How can a small helical protein cover a surface where greasy side chains lie among charged ones and exposed backbone groups need hydrogen-bond partners? That is the problem posed by this site on a DNA-binding MarR family transcriptional regulator from Paenibacillus.

Target sequence: MESKEALEHFIMYLQTINRHLRSQMFDQQAASLTRVQWLLMRNLYRNGASTIGQLAEHLDVRSSTMSQMVDRLEKAGFAYRESSDPDARVRWVKLTEQGERVIRQTEALWAETLSEPFKQFSDAERQQLLEYMHRLSDALPSKRT

The starting minibinder, 92 residues long: SSPEFLALVRAFKKAQREFVEVDLEQAMAMEREAAGDEDPEVVRRRRRGIKRAQAELSRRMRALALAIAKVLARGEPTGDELRTVIDFALFS

All structures here are models, and effects on binding are predicted from them rather than measured. Each variant applies swaps to the current lead, the best binder so far, which at first is the starting design.

What does L24F+L72F do? Binder Leu24, on helix 1, rests against target Gln68 and Met69, while Leu72, on helix 2, grazes target Leu7 and Ile11.

Prediction: The pair is predicted to impair binding severely. No reliable bound arrangement emerges. One or both rings may be too bulky for the space a leucine fills.

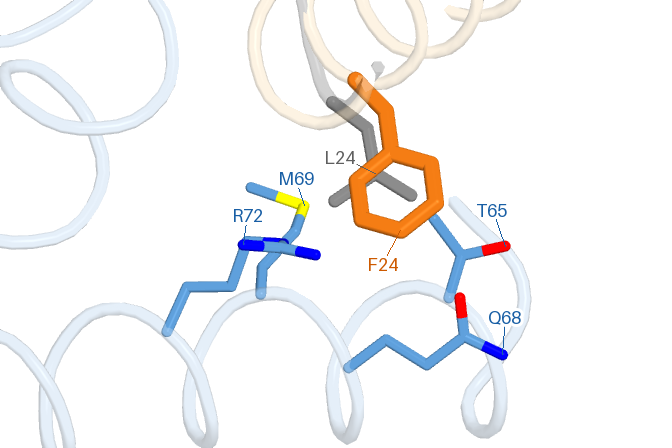
L24F beside target Thr65, Gln68, Met69 and Arg72, with the old side chain gray, the new one orange and target residues blue. Each close-up shows one of several predicted models, with close polar atoms joined by dashes; the text counts only contacts that most of the models share.

How does L24Y+S92H fare? Binder Leu24 meets target Gln68 and Met69, and the binder's terminal Ser92 hydrogen-bonds through its backbone to target Arg22.

Prediction: Modelled binding is greatly impaired, and the binder's placement becomes uncertain. A second aromatic at position 24 suggests crowding, though the histidine could also be responsible.

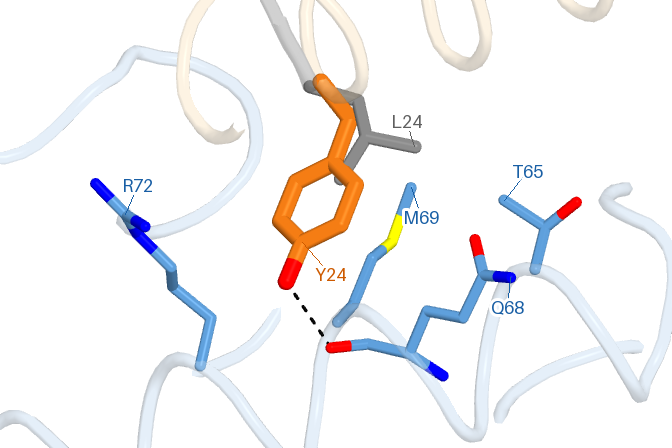
L24Y with target Thr65, Gln68, Met69 and Arg72.

What follows from M28I+A65V+A69V? Binder Met28 lies against target Arg72. On helix 2, Ala65 skims target Ile11 and Gln15, and Ala69 contacts target Leu7 and Glu8.

Prediction: This set is predicted to improve binding and becomes the current lead. Ile28 still meets target Arg72, Val65 brushes target Glu8, and Val69 adds target Lys4 to its neighbours. The backbone of binder Ser92 gains a hydrogen bond to target Arg35, while binder Ile86 leaves target Lys143. The valines may fill space along the target helix better than alanines, but no swap is tested alone.

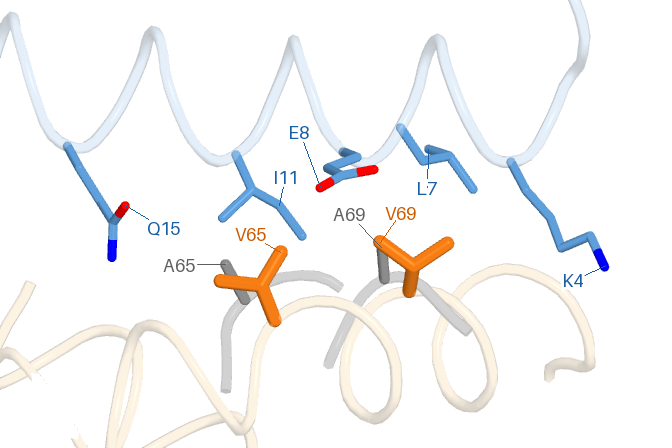
A69V and A65V with target Lys4, Leu7, Glu8, Ile11 and Gln15.

What about Q26S+M30S+R83N? Binder Gln26 touches target Thr34, and binder Met30 covers target Ser32 and Leu33. Arg83, on helix 3, hydrogen-bonds to the target backbone at Glu57 and His58.

Prediction: These swaps are expected to impair binding sharply, leaving no dependable complex. All three shorten a side chain, plausibly putting its partners out of reach.

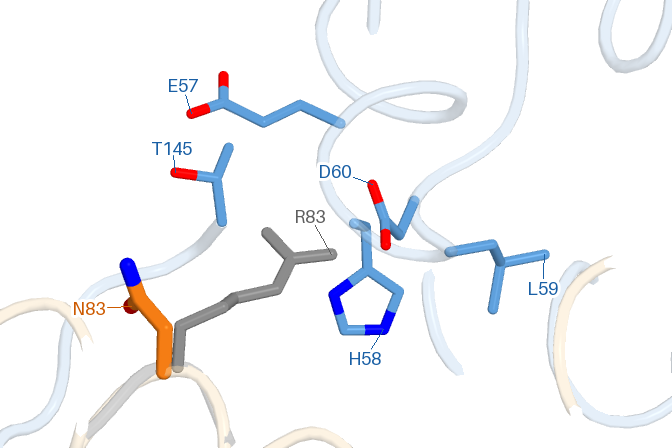
R83N, laid onto the earlier design's pose, near target Glu57, His58, Leu59 and Asp60.

How does V20R+F91W change things? Binder Val20 sits against target Val36 and Val61. Binder Phe91 contacts target Leu39, and its backbone bonds to target Arg35.

Prediction: A large impairment of binding is predicted, with no settled fit. Placing arginine's charge between two valines is probably costly, and tryptophan may need more room than phenylalanine.

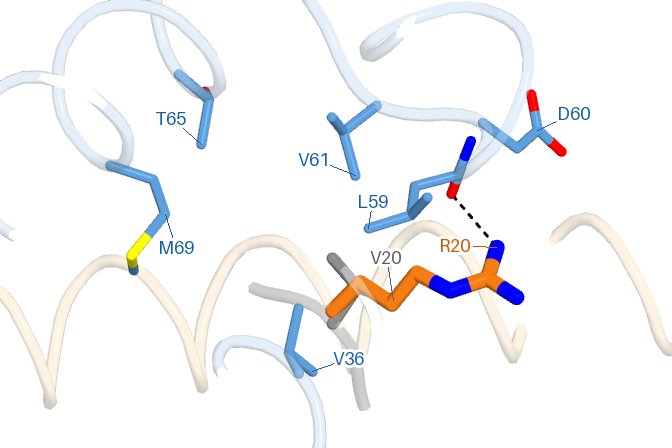
V20R among target Val36, Leu59, Val61 and Met69.

What happens with D23S+L66K? Binder Asp23 nestles against target Thr34 and Val36, hydrogen-bonding to that threonine and to the backbone of target Arg35 and Val36. Binder Leu66 only grazes target Glu8.

Prediction: Computed binding is badly impaired, and the binder cannot be placed with confidence. Aspartate suits the free backbone NH groups at the start of a helix, and serine probably cannot cap this target helix as well. The lysine's share is unknown.

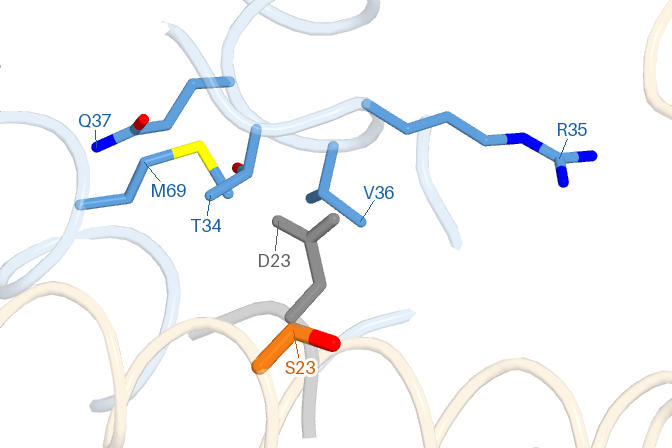
D23S with target Thr34, Arg35, Val36 and Gln37.

What is the effect of Q16R+E21Q+D23N? Binder Gln16 bonds to the backbone of target Leu59, binder Glu21 has no steady partner, and binder Asp23 holds target Thr34 through Val36.

Prediction: The trio is predicted to impair binding heavily, and no clear docking results. Asparagine keeps aspartate's shape but loses the charge and trades an acceptor for a donor, which could spoil the cap. The other swaps prevent a firm assignment.

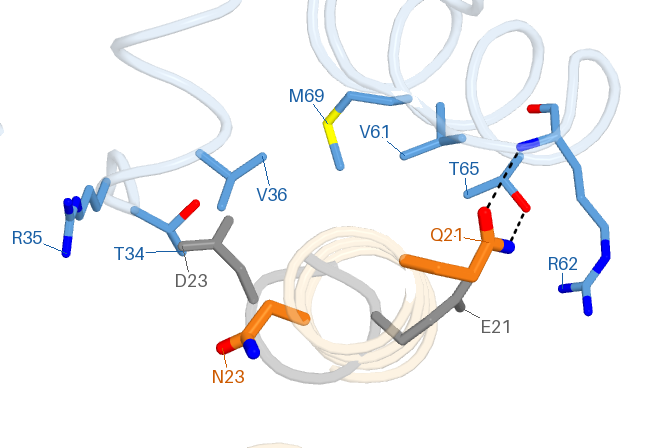
D23N and E21Q with target Thr34, Arg35, Val36, Val61 and Arg62.

Where does R17K+L90A lead? Binder Arg17 lightly touches target Asp60, and Leu90, on helix 3, leans on target His58.

Prediction: The variant is predicted to impair binding. Lys17 has no lasting contact, and Ala90 merely brushes target Leu39. Losing leucine's nonpolar surface is a likely contributor.

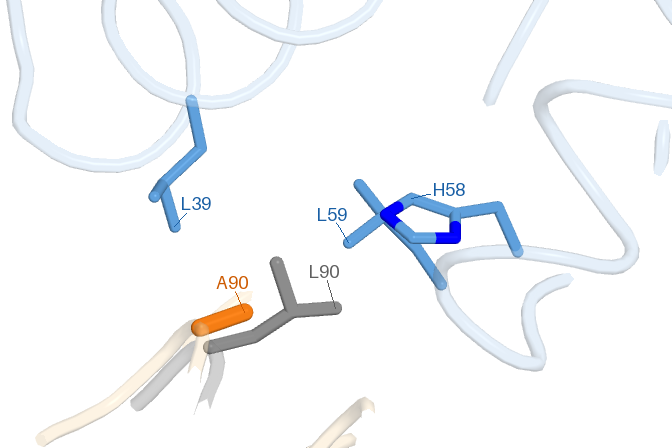
L90A with target Leu39, His58 and Leu59.

What comes of I28M+L66A+R83Q? Binder Ile28 meets target Arg72, binder Leu66 skims target Glu8, and binder Arg83 bonds to the backbone of target Glu57 and His58.

Prediction: Binding is impaired in the model. Met28 and Ala66 keep the same partners, but Gln83 gives up its backbone bonds and just reaches target Lys143. That loss may outweigh new contacts from binder Lys13 to target Asp60 and binder Leu90 to target Leu39.

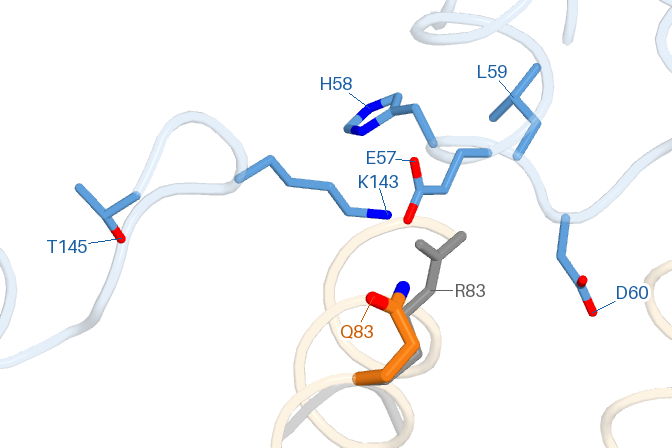
R83Q with target Glu57, His58, Asp60 and Lys143.

How does the interface respond to Q26N+L82F+S92D? Binder Gln26 and Leu82 contact target Thr34 and Pro141, respectively, and the backbone of binder Ser92 bonds to target Arg22 and Arg35.

Prediction: The combination is expected to impair binding greatly. Asn26 hardly reaches the threonine, Phe82 shifts to target Leu140, and Asp92 retains both bonds. Binder Leu90 gains target Leu14, but binder Asp23 and Phe91 each lose a hydrogen bond to target Arg35, suggesting a less favorable seating.

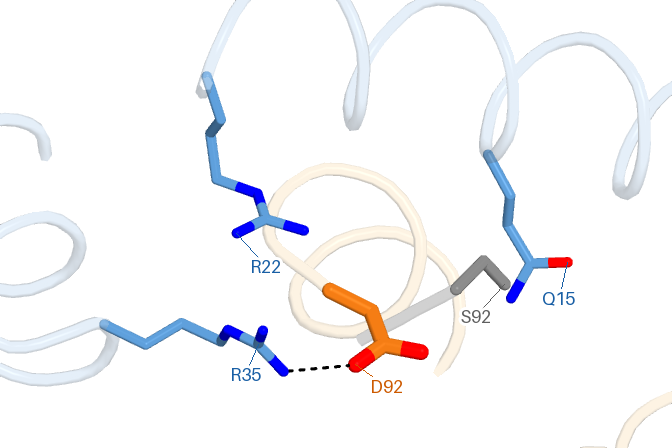
S92D, with the old binder laid onto the new pose, near target Gln15, Arg22 and Arg35.

What does D23E+L24F+R83E bring? Binder Asp23 caps the target helix at Arg35 and Val36, Leu24 next to it touches target Gln68 and Met69, and binder Arg83 bonds to target Glu57 and His58.

Prediction: Severely impaired binding is predicted, without a trustworthy complex. Glutamate may be too long for the cap, and at position 83 it cannot donate hydrogen bonds to backbone carbonyls. Phe24 may again crowd its neighbours.

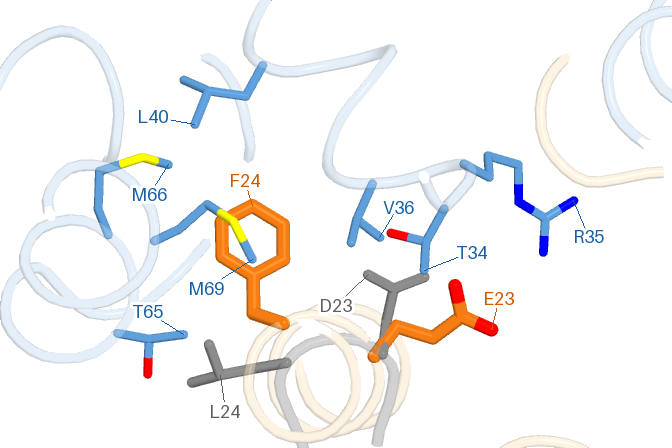
L24F and D23E with target Thr34, Arg35, Val36, Thr65 and Met69.

And E21A+D23S+V69A? Binder Glu21 lacks a regular contact, binder Asp23 bonds to target Thr34 through Val36, and binder Val69 rests on target Lys4, Leu7 and Glu8.

Prediction: The swaps are predicted to impair binding strongly, and the bound position is unresolved. Since the starting design docks with Ala69, losing Asp23 is the likelier cause.

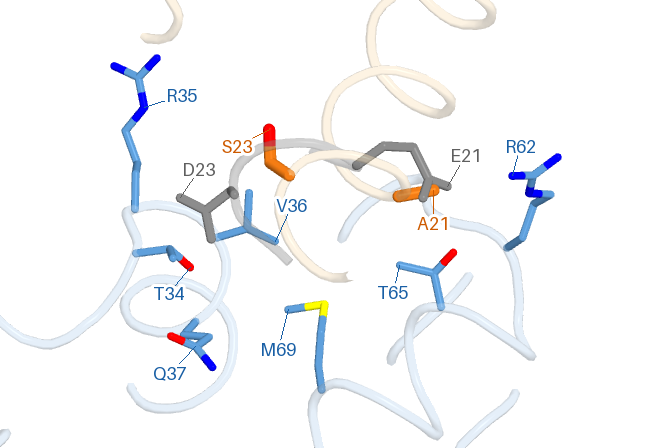
D23S and E21A with target Thr34, Arg35, Val36 and Arg62.

What results from Q26N+L66I? Binder Gln26 lies against target Thr34, and binder Leu66 makes glancing contact with target Glu8.

Prediction: This pair impairs computed binding. Ile66 keeps its faint contact, while Asn26 nearly loses the threonine. Glutamine's extra length may matter, and a new salt bridge from binder Asp87 to target Lys143 does not compensate.

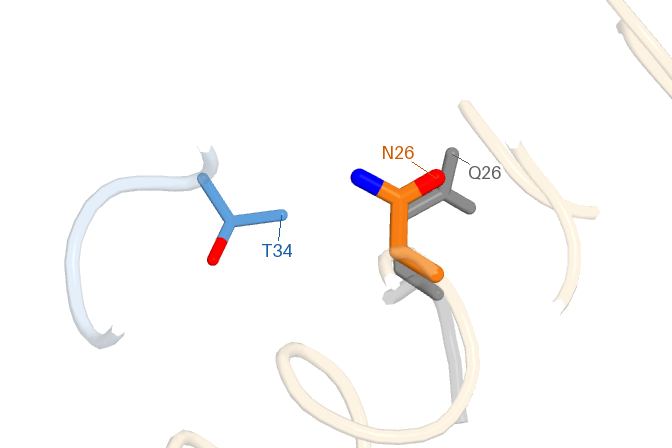
Q26N beside target Thr34.

How does D23Y+A27N+I28F turn out? Binder Asp23 engages target Thr34 through Val36, binder Ala27 fits against target Gln37 and Arg72, and binder Ile28 shares that arginine.

Prediction: The model indicates greatly impaired binding and offers no convincing placement. Tyrosine removes the capping carboxylate, and three larger side chains probably overfill this face of helix 1.

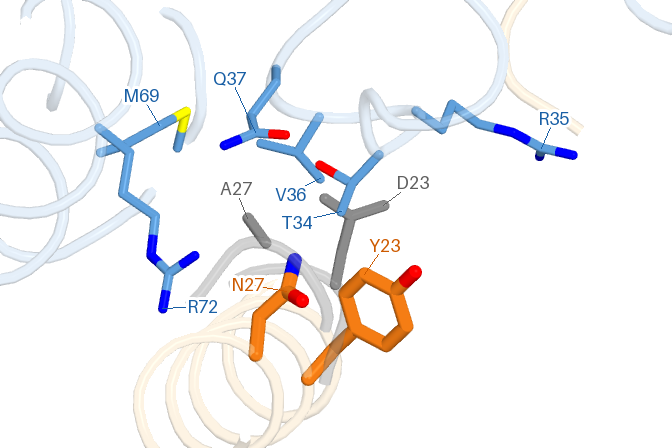
D23Y and A27N with target Thr34, Arg35, Val36, Gln37 and Arg72.

What changes with A27R+L90R+S92Q? Binder Ala27 touches target Gln37 and Arg72, binder Leu90 meets target His58, and the backbone of binder Ser92 bonds to target Arg22 and Arg35.

Prediction: Together they are predicted to impair binding severely. Arg27 stays against target Arg72 and bonds to the backbone of target Ser32, Arg90 keeps the histidine, and Gln92 holds only target Arg22. Binder Ile86 gains target Pro141, but binder Asp23 loses both bonds to the target backbone and binder Gln26 leaves target Thr34. The long Arg27 may pry the cap away.

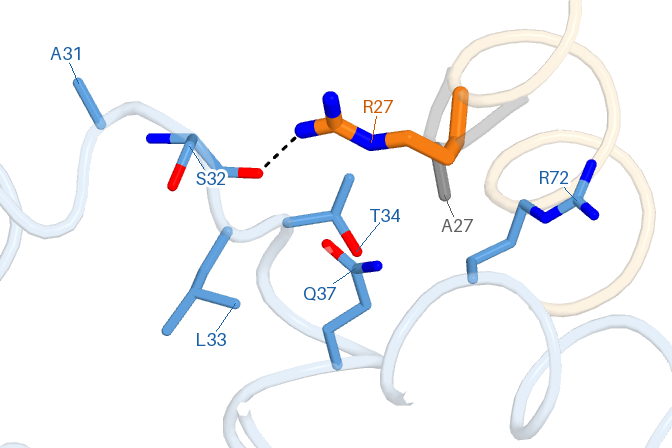
A27R with target Ser32, Thr34, Gln37 and Arg72.

What would D23A+L24D do? Binder Asp23 hydrogen-bonds to target Thr34 through Val36, while binder Leu24 covers target Gln68 and Met69.

Prediction: Binding is expected to be heavily impaired, and no well-defined complex forms. Alanine's side chain cannot hydrogen-bond, and an aspartate one position along probably puts charge against the methionine without restoring the cap.

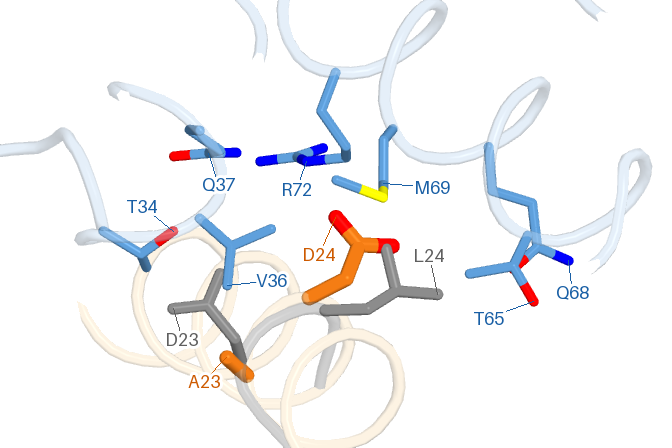
D23A and L24D with target Thr34, Val36, Gln68 and Met69.

How does Q16R+D87E compare? Binder Gln16 bonds to the backbone of target Leu59, and Asp87, on helix 3, sits near the likewise negative target Asp60.

Prediction: The pair is predicted to improve binding and is carried forward as the current lead. Arg16 lies against target Leu59, Glu87 has no steady contact, and binder Lys13 meets target Asp60. The backbones of binder Phe91 and Ser92 lose their bonds to target Arg35. Less repulsion and more positive charge near target Asp60 may explain the gain, though neither swap is isolated. Q16R now seems an unlikely culprit in Q16R+E21Q+D23N.

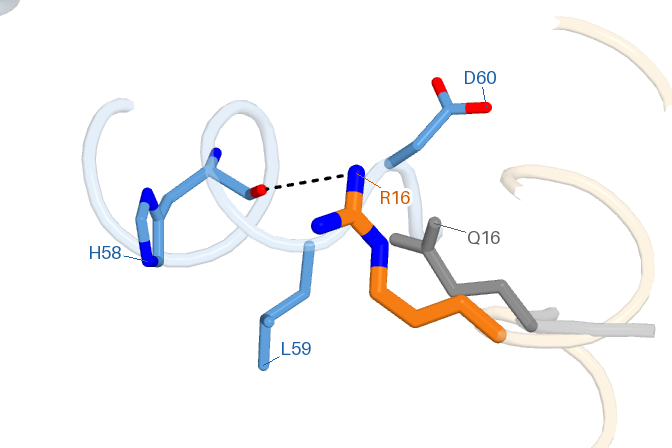
Q16R with target His58, Leu59 and Asp60.

What is the outcome of E31A+E87Q? Binder Glu31 forms a salt bridge with target Arg72, while binder Glu87 has no consistent partner.

Prediction: This variant is predicted to impair binding sharply, with its docking left in doubt. Removing the salt bridge is the more direct explanation, although both swaps delete a negative charge.

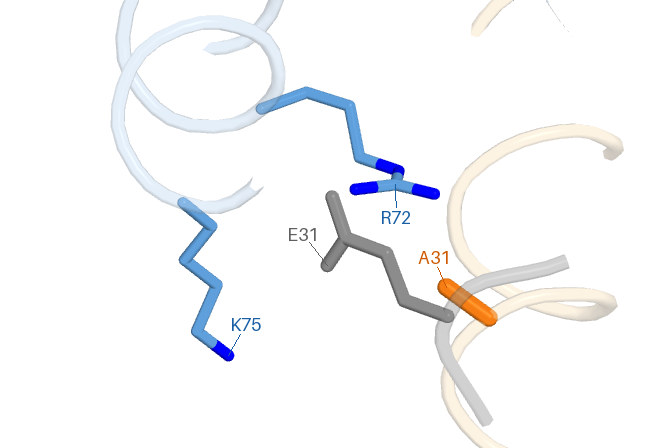
E31A with target Arg72 and Lys75.

What happens under R17N+A27S+G79L? Binder Arg17 now contacts target Val61, binder Ala27 meets target Arg72, and Gly79, on helix 3, brushes target Leu140 and Pro141.

Prediction: Modelled binding is greatly impaired, and no reliable arrangement is found. Leucine may not fit where glycine sits, or Asn17 may fall short of the valine, but the contacts cannot settle this.

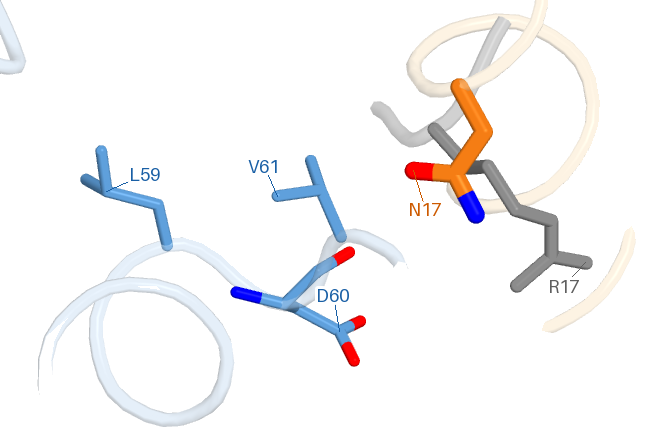
R17N with target Leu59, Asp60 and Val61.

The best design overall carries Q16R+M28I+A65V+A69V+D87E. It is predicted to bind far better than the start, and its interface is modelled with confidence.

Its sequence: SSPEFLALVRAFKKARREFVEVDLEQAIAMEREAAGDEDPEVVRRRRRGIKRAQAELSRRMRALVLAIVKVLARGEPTGDELRTVIEFALFS

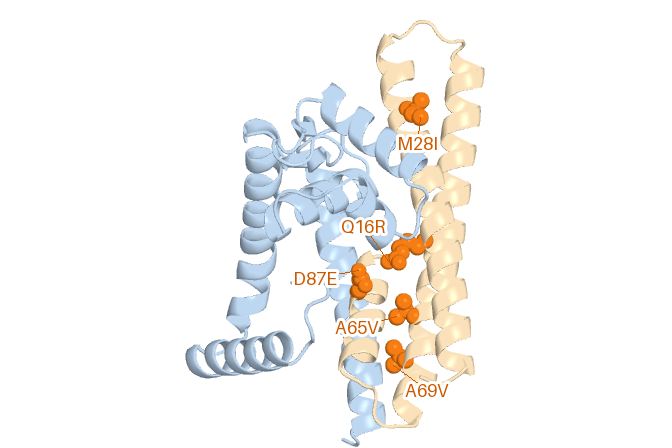
The whole final complex, with the target pale blue, the binder pale orange and side chains that differ from the start as orange spheres.

Because every variant combines swaps, the preferences of single positions are inferences. Above all, the predictions favor aspartate at binder position 23, bonding to target Thr34 and the backbone of Arg35 and Val36. Every variant replacing it fares far worse, even with asparagine or glutamate. Around it, they favor modest nonpolar side chains on the binder: Val20 against target Val36 and Val61, Leu24 against target Gln68 and Met69, and Ala27 against target Arg72. Binder Gln26 supplies the reach to target Thr34, and binder Glu31 the countercharge for target Arg72.

Elsewhere, the favored binder sets Val69 against target Leu7, Glu8 and Ile11, and combines Arg16 by target Leu59 with Glu87 clear of target Asp60. Its helix 3 keeps a long hydrogen-bond donor in Arg83, now bonded to the backbone of target Pro141, and nonpolar bulk in Leu90, by target Asn18, and Phe91, against target Val36, Leu39 and Leu59. The predictions argue against aromatics at position 24, bulk at 27, charge at 20 or 24, and shortening the side chains at 26, 31, 83 or 90.